# Substitutions in a minibinder against a secreted Bacteroidota protein

The target is a secreted protein from Bacteroidota, possibly a single domain of it.

Target sequence: MKTLLLLLALAASSATPLLAQTAPSAWTDPRRVLPDKLRQVPVGLTLWHTPNPNFPEPNPEQPGGYVWKHSTMLRSEVGKLTIVECGSFIWYDATGWKQNLTQTPAEFAELFQCPGGRLRPGRTYTFAKNYRFADNARQLYGGDALWYILARDQAGRLYKGLGLLETEATPR

Starting minibinder: MRFSRTPDSNVLKLEIDEKDLAGAKRELRAMLDDGTLEGVRKVLVEFADDTIRISPIDEVRREIEAA

Predicted complex (target, then binder):
């Protein structure tokens, strides 16, 4: 004889506690404060990536490893600029942005084929093999990578460009 | 407020002041209606207070259409 549970179910109105929240607008996701070096810097560059989203594929040079292959492009929108820094931050979790890499002007000049780090007005500069690697499948993390560039004009005014790269965890 | 997108990116970028949110919604609605947002996967919003928000396009679409 197996008799299981017949709960007396009271028809109960459960009171859900009202959490005090000033609901934000159409963009209800939590906002992320920019890293310090990007705050109060006007936008003056376009920075973008292709392919985006970016999916990992098996790395032929490392068995069991993966590579995310993409190119990163940028262009000045405000005339002639000289690079100060290029780099990226990654948002893995609620602890915030983690600086992923930083390029000096000399490194930028080599990678983007931009002699002297001097951006001509409206010219697109390309880092063709901007790759990310994983040693094995357990390192297949996805996340948003916020790429940035900081550059100055001849008057010393600082400008930024931001570019979001969507990094996926699932191989294609 | 400023909207931008490059042909090689599925990210729409938006620079706004917080007080511009209603206007941004109207403009996004117009862009949805005319197909300008075809292929967009995410919207990156930069606010004047040095915050950003990254929203999947499906969330943006639902919010705009629910208004």
């Amino acid at each position: 004889m197996k008799t299981l549970l017949l709960l007396l179910a009271l028809a109960a109105s459960s009171a859900t506690p009202l959490l005090a929240q000033t609901a934000p607008s159409a963009w209800t996701d939590p906002r992320r404060v920019l890293p310090d070096k990007l705050r109060q810097v006007p936008v003056g560059l376009t920075l973008w990536h292709t392919p985006n989203p970016n999916f990992p594929e098996p790395n032929p040079e490392q068995p069991g490893g993966y590579v995310w292959k993409h190119s990163t492009m940028l262009r000045s929108e405000v005339g002639k600029l000289t690079i100060v820094e290029c780099g990226s931050f990654i948002w893995y979790d609620a602890t915030g942005w983690k600086q992923n890499l930083t390029q000096t002007p000399a490194e930028f000049a080599e990678l983007f084929q931009c002699p002297g780090g001097r951006l001509r007005p409206g010219r697109t500069y390309t880092f063709a093999k901007n790759y990310r690697f994983a040693d094995n499948a357990r390192q297949l993390y996805g996340g948003d990578a916020l790429w940035y560039i900081l550059a100055r004009d001849q008057a010393g005014r600082l400008y930024k460009g931001l570019g979001l790269l969507e990094t996926e965890a699932t191989p294609r | 407020m400023r909207f931008s997108r490059t042909p090689d990116s599925n990210v729409l970028k938006l620079e706004i002041d917080e007080k511009d949110l209603a206007g941004a919604k109207r403009e996004l609605r117009a862009m949805l209606d005319d197909g300008t947002l075809e292929g967009v996967r995410k919207v990156l919003v930069e606010f004047a207070d040095d915050t950003i928000r990254i929203s999947p396009i499906d969330e943006v679409r639902r919010e705009i259409e629910a208004a």

All structures and changes in binding described here are computed predictions, and none has been checked by experiment.

The first design combines D8L, E15Y and F47H, and is predicted to be deleterious relative to the start. In a binder loop, L8 rests against target W48, which the aspartate only grazed. On the third strand, H47 keeps the contact with target R31 and adds a hydrogen bond, but on the second, Y15 loses the glutamate's contact with target V43. That loss may outweigh the gains, though the three effects cannot be separated. The starting sequence remains the current lead.

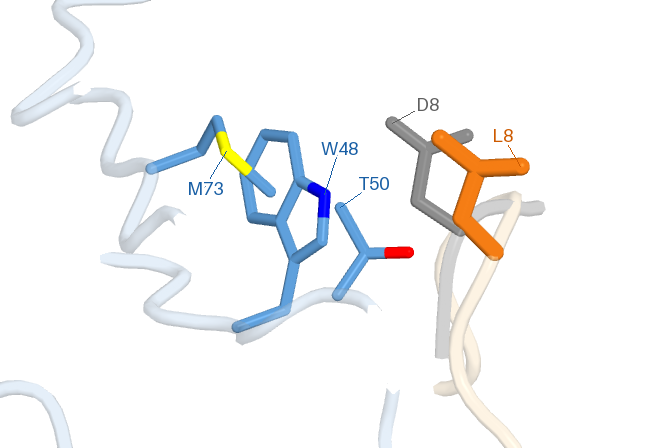
D8L beside target W48, T50 and M73, with the old side chain in gray, the new one in orange and target residues in blue. Dashes in these pictures mark polar contacts in a single prediction; a bond that most other predictions lack is treated as absent in the text.

R53F, on the binder's fourth strand, is predicted to be strongly deleterious. The arginine lies along target W27, T28 and D29 and hydrogen bonds to the backbone there. With phenylalanine, the binder has no reliable placement on the target. An aromatic ring cannot donate those hydrogen bonds, which may explain why it is a poor replacement even beside a tryptophan.

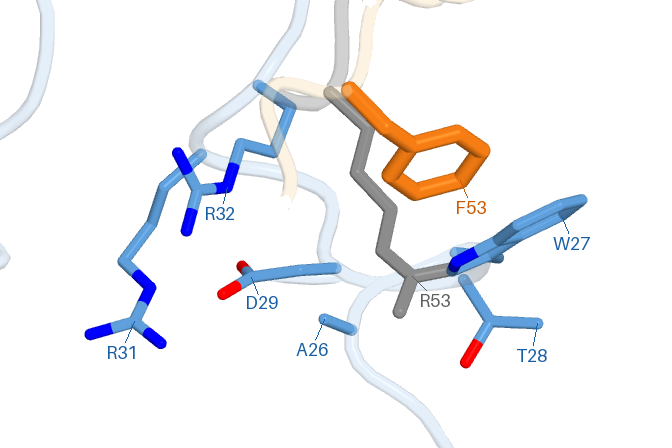
R53F with target W27, T28, D29 and R31.

In the first helix, L21Q is predicted to be deleterious. Leucine sits against target W27, whereas glutamine leaves that ring and only brushes target R31. A polar amide probably suits this spot less well than a hydrophobic side chain.

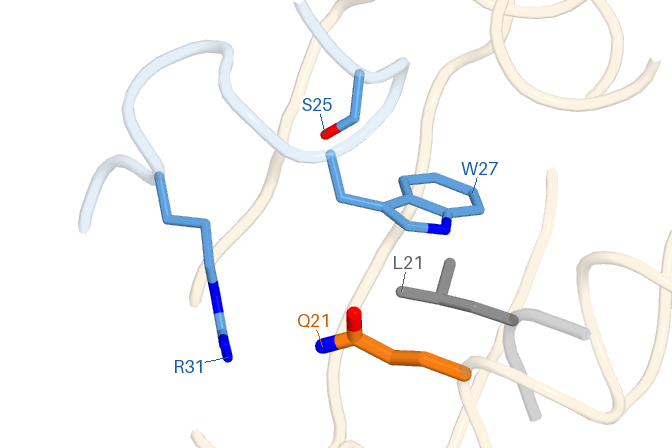
L21Q with target S25, W27 and R31.

The next design makes K42R on the third strand, and the prediction is beneficial. Like the lysine, the arginine forms salt bridges with target D144 and E166 and touches target L164. Its broader charged group may engage the acids better, enough to offset its closeness to the positive target R32. This design becomes the current lead.

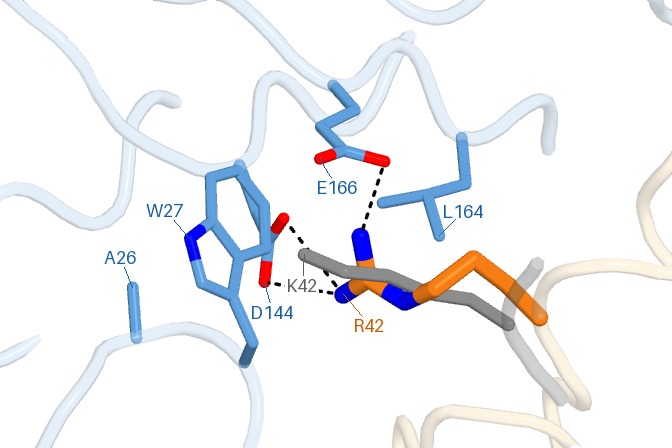
K42R with target D144, L164 and E166.

Together, P7L, N10H, R41F and D50Y are predicted to be strongly deleterious, and no convincing complex emerges. Among the lead's loop residues, P7 has no lasting contact, N10 hydrogen bonds to the backbone of target N52, and R41 leans on target P53. D50, on the fourth strand, pairs its backbone with target L34 and hydrogen bonds to target Q40. A bulky tyrosine could disturb that arrangement, but any of the four substitutions may contribute.

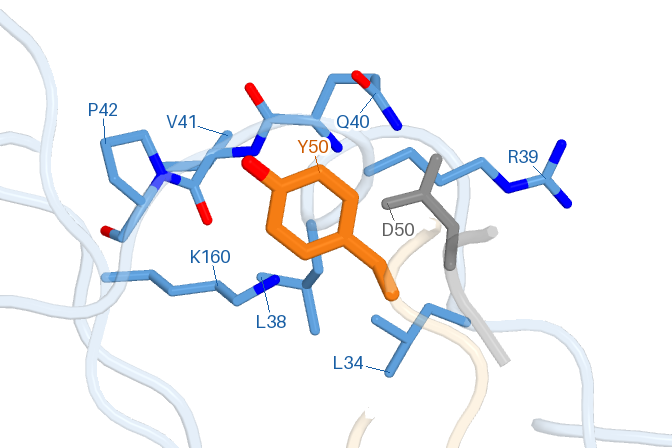
D50Y laid onto the earlier design's pose, with target L34, R39 and Q40.

S4T, on the first strand, is predicted to be neutral. Serine has no consistent partner, and threonine only skims target T46. Binder V11 also picks up contact with target L164, but the added methyl group seems to matter little and is not kept.

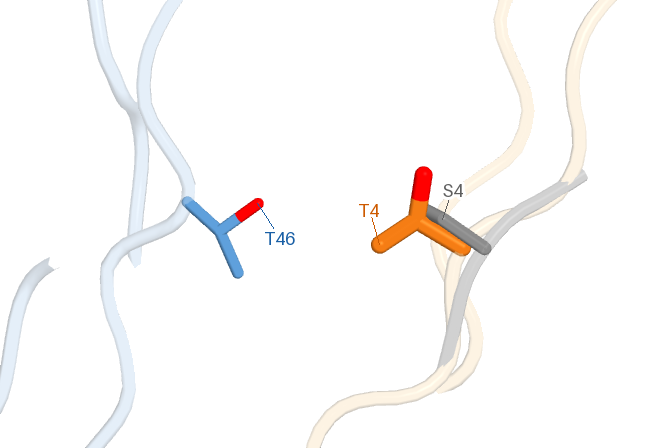
S4T with target T46.

The prediction for E59D, in the second helix, is also neutral. Neither acid holds a contact with the target in these models, so shortening the side chain has little to disturb. The lead keeps E59.

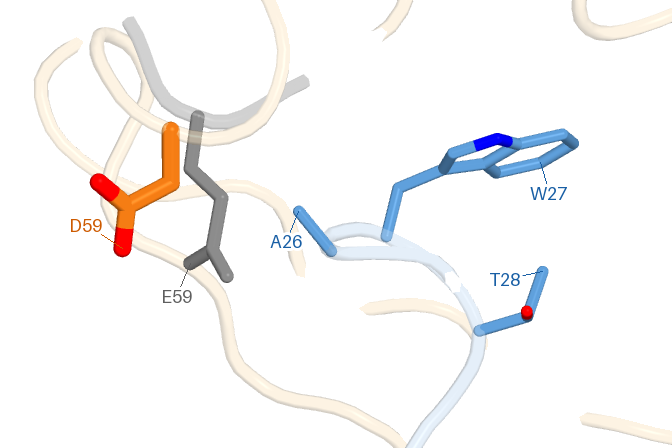
E59D with target A26, W27 and T28.

A design with T6A, F47D and E59L is predicted to be strongly deleterious, leaving the binder's position uncertain. In the lead, loop residue T6 touches target W48 and F47 lies against target R31. Alanine offers less surface, and aspartate removes the ring, although its charge might seem to suit an arginine. Those losses are plausible causes, and a role for E59L cannot be excluded.

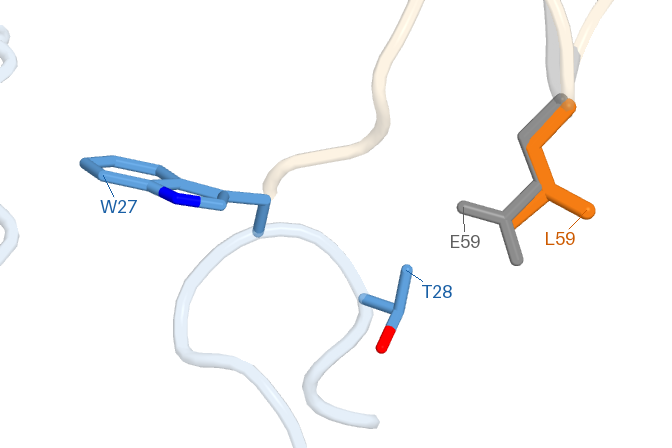
E59L laid onto the earlier design's pose, with target W27 and T28.

On its own, P7F is predicted to be strongly deleterious. The proline has no regular target contact, and the phenylalanine merely grazes target W48, while binder R42 and V60 gain contact with target E166 and W27, respectively. These contacts do not explain the result. Proline's rigidity may help to shape the loop.

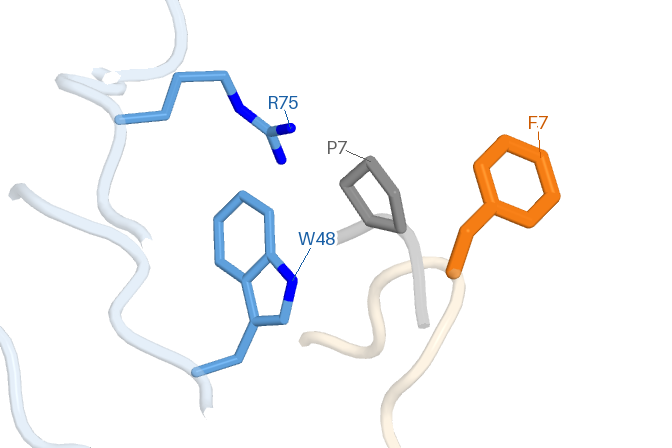
P7F with target W48 and R75.

For R41V, in the loop before the third strand, the predicted effect is deleterious. Arginine reaches target P53, while the short, branched valine finds no partner. A new hydrogen bond from binder E63 to the backbone of target W27 does not make up the difference. Charge may matter as well as reach, since R41 pairs with target E166 in the starting model.

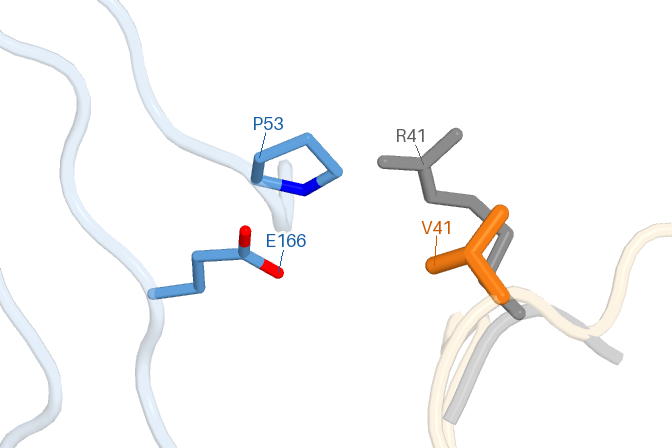
R41V with target P53 and E166.

D8E is predicted to be beneficial. Longer by a methylene group, the glutamate settles against target W48, which the aspartate scarcely reached. Elsewhere, binder T51 gains a hydrogen bond to target R31, and either change could account for the benefit. D8E joins K42R in the current lead.

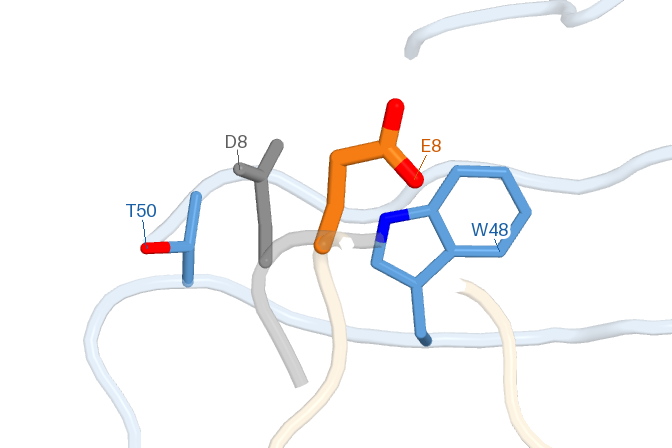
D8E with target W48 and T50.

Combining E18Y, L28R, R53D and E63M is predicted to be strongly deleterious, with no dependable bound structure. In the lead, loop residue E18 forms a salt bridge with target R31, helix residues L28 and E63 touch target W27, and R53 runs along target A26 to D29. The substitutions remove the salt bridge's acid, put a charge in place of a leucine and bring an aspartate toward target D29. All affect the same stretch of target, and their shares are unknown.

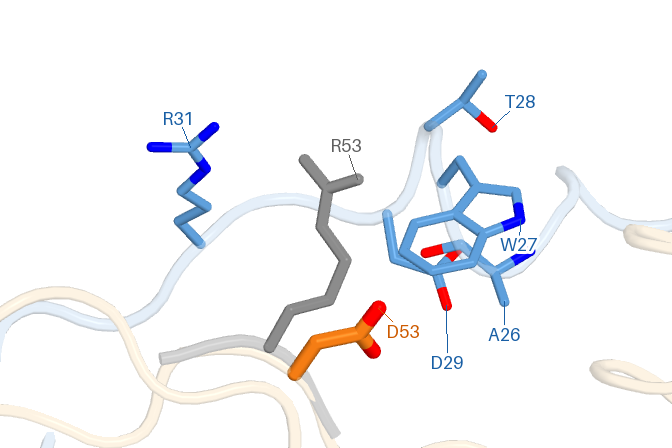
R53D laid onto the earlier design's pose, with target W27, D29 and R31.

Next come L28N, R41K and E63F, a set predicted to be strongly deleterious. N28 loses the leucine's contact with target W27, and K41 keeps neither the contact with target P53 nor the salt bridge to target E166. F63 still touches target W27 but gives up hydrogen bonds to it and to target S25. The binder shifts, gaining some contacts in that region while its E8 and S9 leave target W48, so the cost appears to spread across the interface.

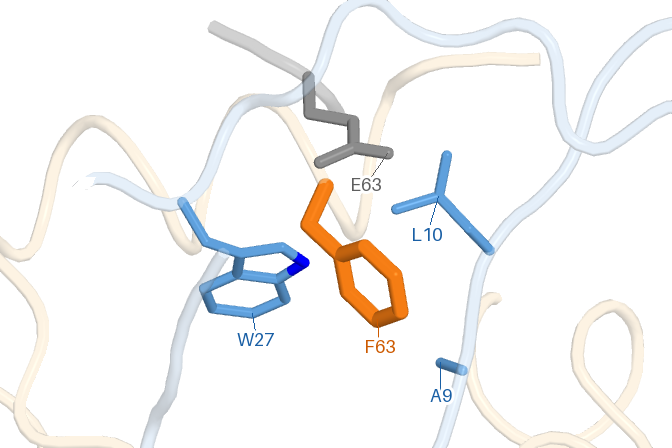
E63F with target A9, L10 and W27, the old binder laid onto the new pose.

The single substitution D50Q is predicted to be strongly deleterious. Glutamine still meets target R39 and Q40 and bonds to the backbone of target Q40 and V41, but the backbone pairing with target L34 disappears. The binder moves, forming contacts with target W97 and E168 while losing others with target W48 and V43. The short aspartate probably helps hold the fourth strand in register.

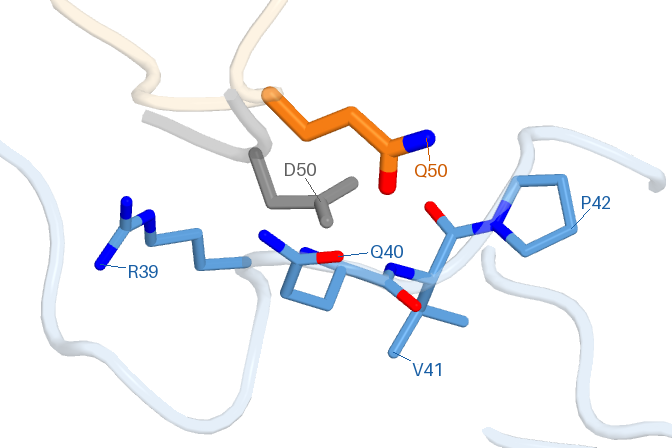
D50Q with target R39, Q40 and V41, the old binder laid onto the new pose.

Another design brings in T6I, L21I, F47Y and S55P, and is predicted to be beneficial. I6 keeps the contacts with target T46 and W48 using a more hydrophobic side chain, and Y47 keeps a ring against target R31. In a binder loop, P55 rests on target W27, where the serine bonded to the backbone of target A26. Binder L44 also gains contact with target L162.

There are losses too: binder positions 21, 25 and 28 no longer touch target W27, and E8 leaves target W48. Better hydrophobic packing in the loops may compensate, but no single substitution can take the credit. All four pass into the current lead.

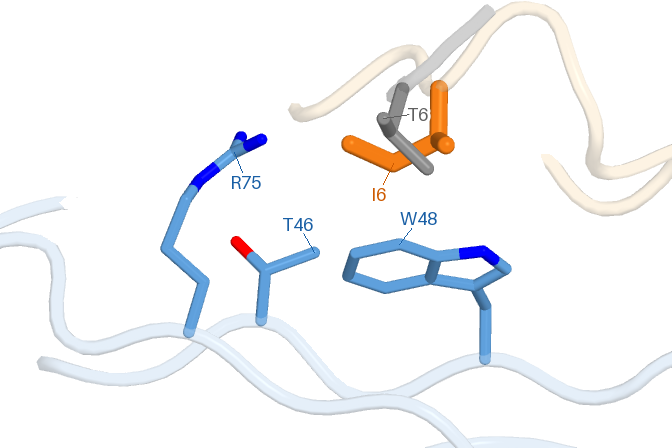
T6I with target T46, W48 and R75.

With G23A, K25I and V45I, the predicted effect is beneficial. On the third strand, I45 touches target W27 as valine did, with a slightly larger side chain. Positions 23 and 25 make no lasting target contact before or after, so any effect is probably indirect, such as alanine steadying the first helix. Hydrogen bonds also appear from binder R2, N10 and K13 to target V43, N52 and L162, respectively. The three substitutions are carried forward together.

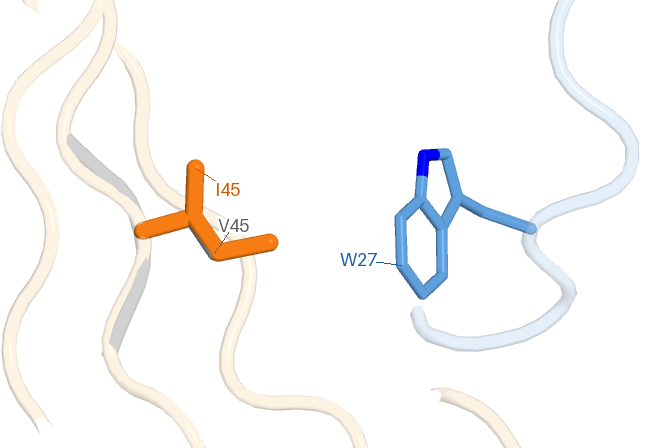
V45I with target W27.

On the fourth strand, T51W is predicted to be strongly deleterious. Threonine fits against target R31, R32 and V33 and hydrogen bonds to R31, while the tryptophan design cannot be placed with any certainty. Its binder neighbors D50 and I52 both pair with the target backbone, so there is probably little room for a large ring.

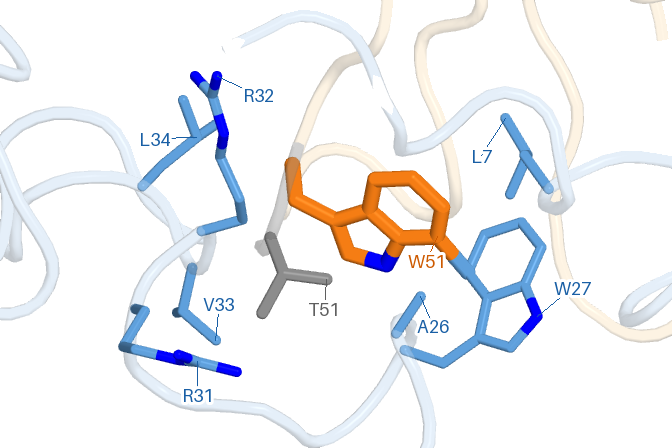
T51W with target R31, R32, V33 and L34.

K13R, I25Q and R41K are together predicted to be deleterious. On the second strand, K13 hydrogen bonds to the backbone of target L47 and L162, whereas arginine only brushes target V43 and T46. K41 again loses target P53 and E166, and position 25 stays out of contact. Binder P55 and E59 also lose contacts with target D29. Preserving charge seems insufficient here, although the substitutions are not tested separately.

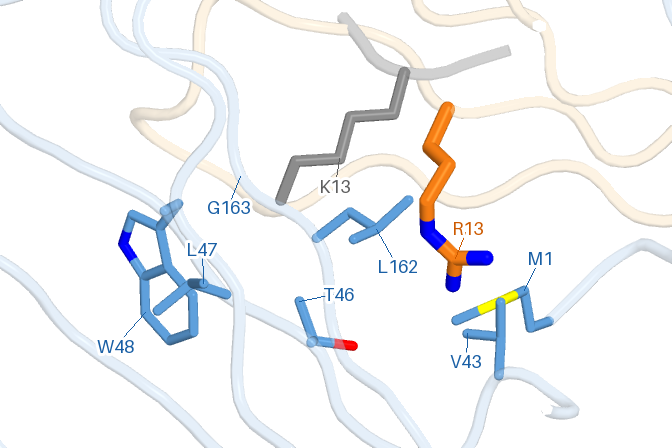
K13R with target V43, T46, L47 and L162.

The best design overall is therefore the lead carrying T6I, D8E, L21I, G23A, K25I, K42R, V45I, F47Y and S55P. Relative to the start, this set is predicted to be strongly beneficial, and its interface is modelled with confidence.

Final minibinder: MRFSRIPESNVLKLEIDEKDIAAAIRELRAMLDDGTLEGVRRVLIEYADDTIRIPPIDEVRREIEAA

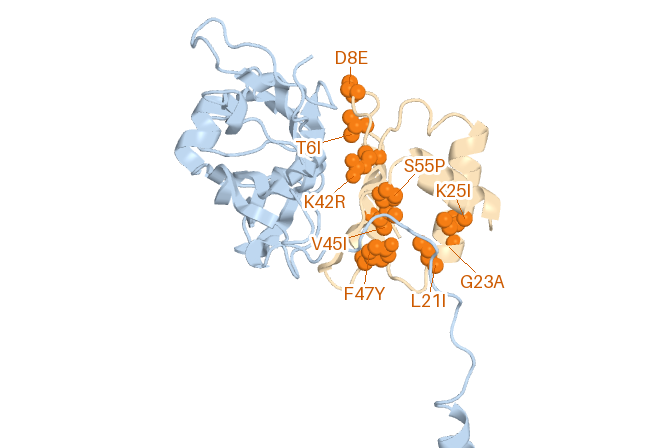
The final complex, with the target in pale blue, the binder in pale orange and side chains that differ from the start as orange spheres.

The predictions favor a binder whose fourth strand pairs with the backbone of target R32 and L34. That strand fares best with a short acid at 50, a small threonine at 51 and an arginine at 53 that can bond to the target backbone, while I52, never varied, lies against target L34 and W97. Around target W27, the favored design places hydrophobic I45, P55 and V60. Target R31 is met by an aromatic ring at binder position 47 and the acids E18 and D49.

Elsewhere, the models favor binder arginines at 41 and 42, the first reaching target P53 and E166 and the second target D144 and E166. The best design also has K13 bonding to the target backbone, I6 against target W48 and glutamate at 8, though the support for K13 and I6 comes from combined substitutions.

The clearest things to avoid, according to the predictions, are large aromatics in place of binder P7, T51 or R53, and glutamine in place of D50. Glutamine at 21 and valine at 41 carry smaller predicted costs. Even substitutions that keep the charge need checking one position at a time, since this target appears sensitive to side-chain length and shape.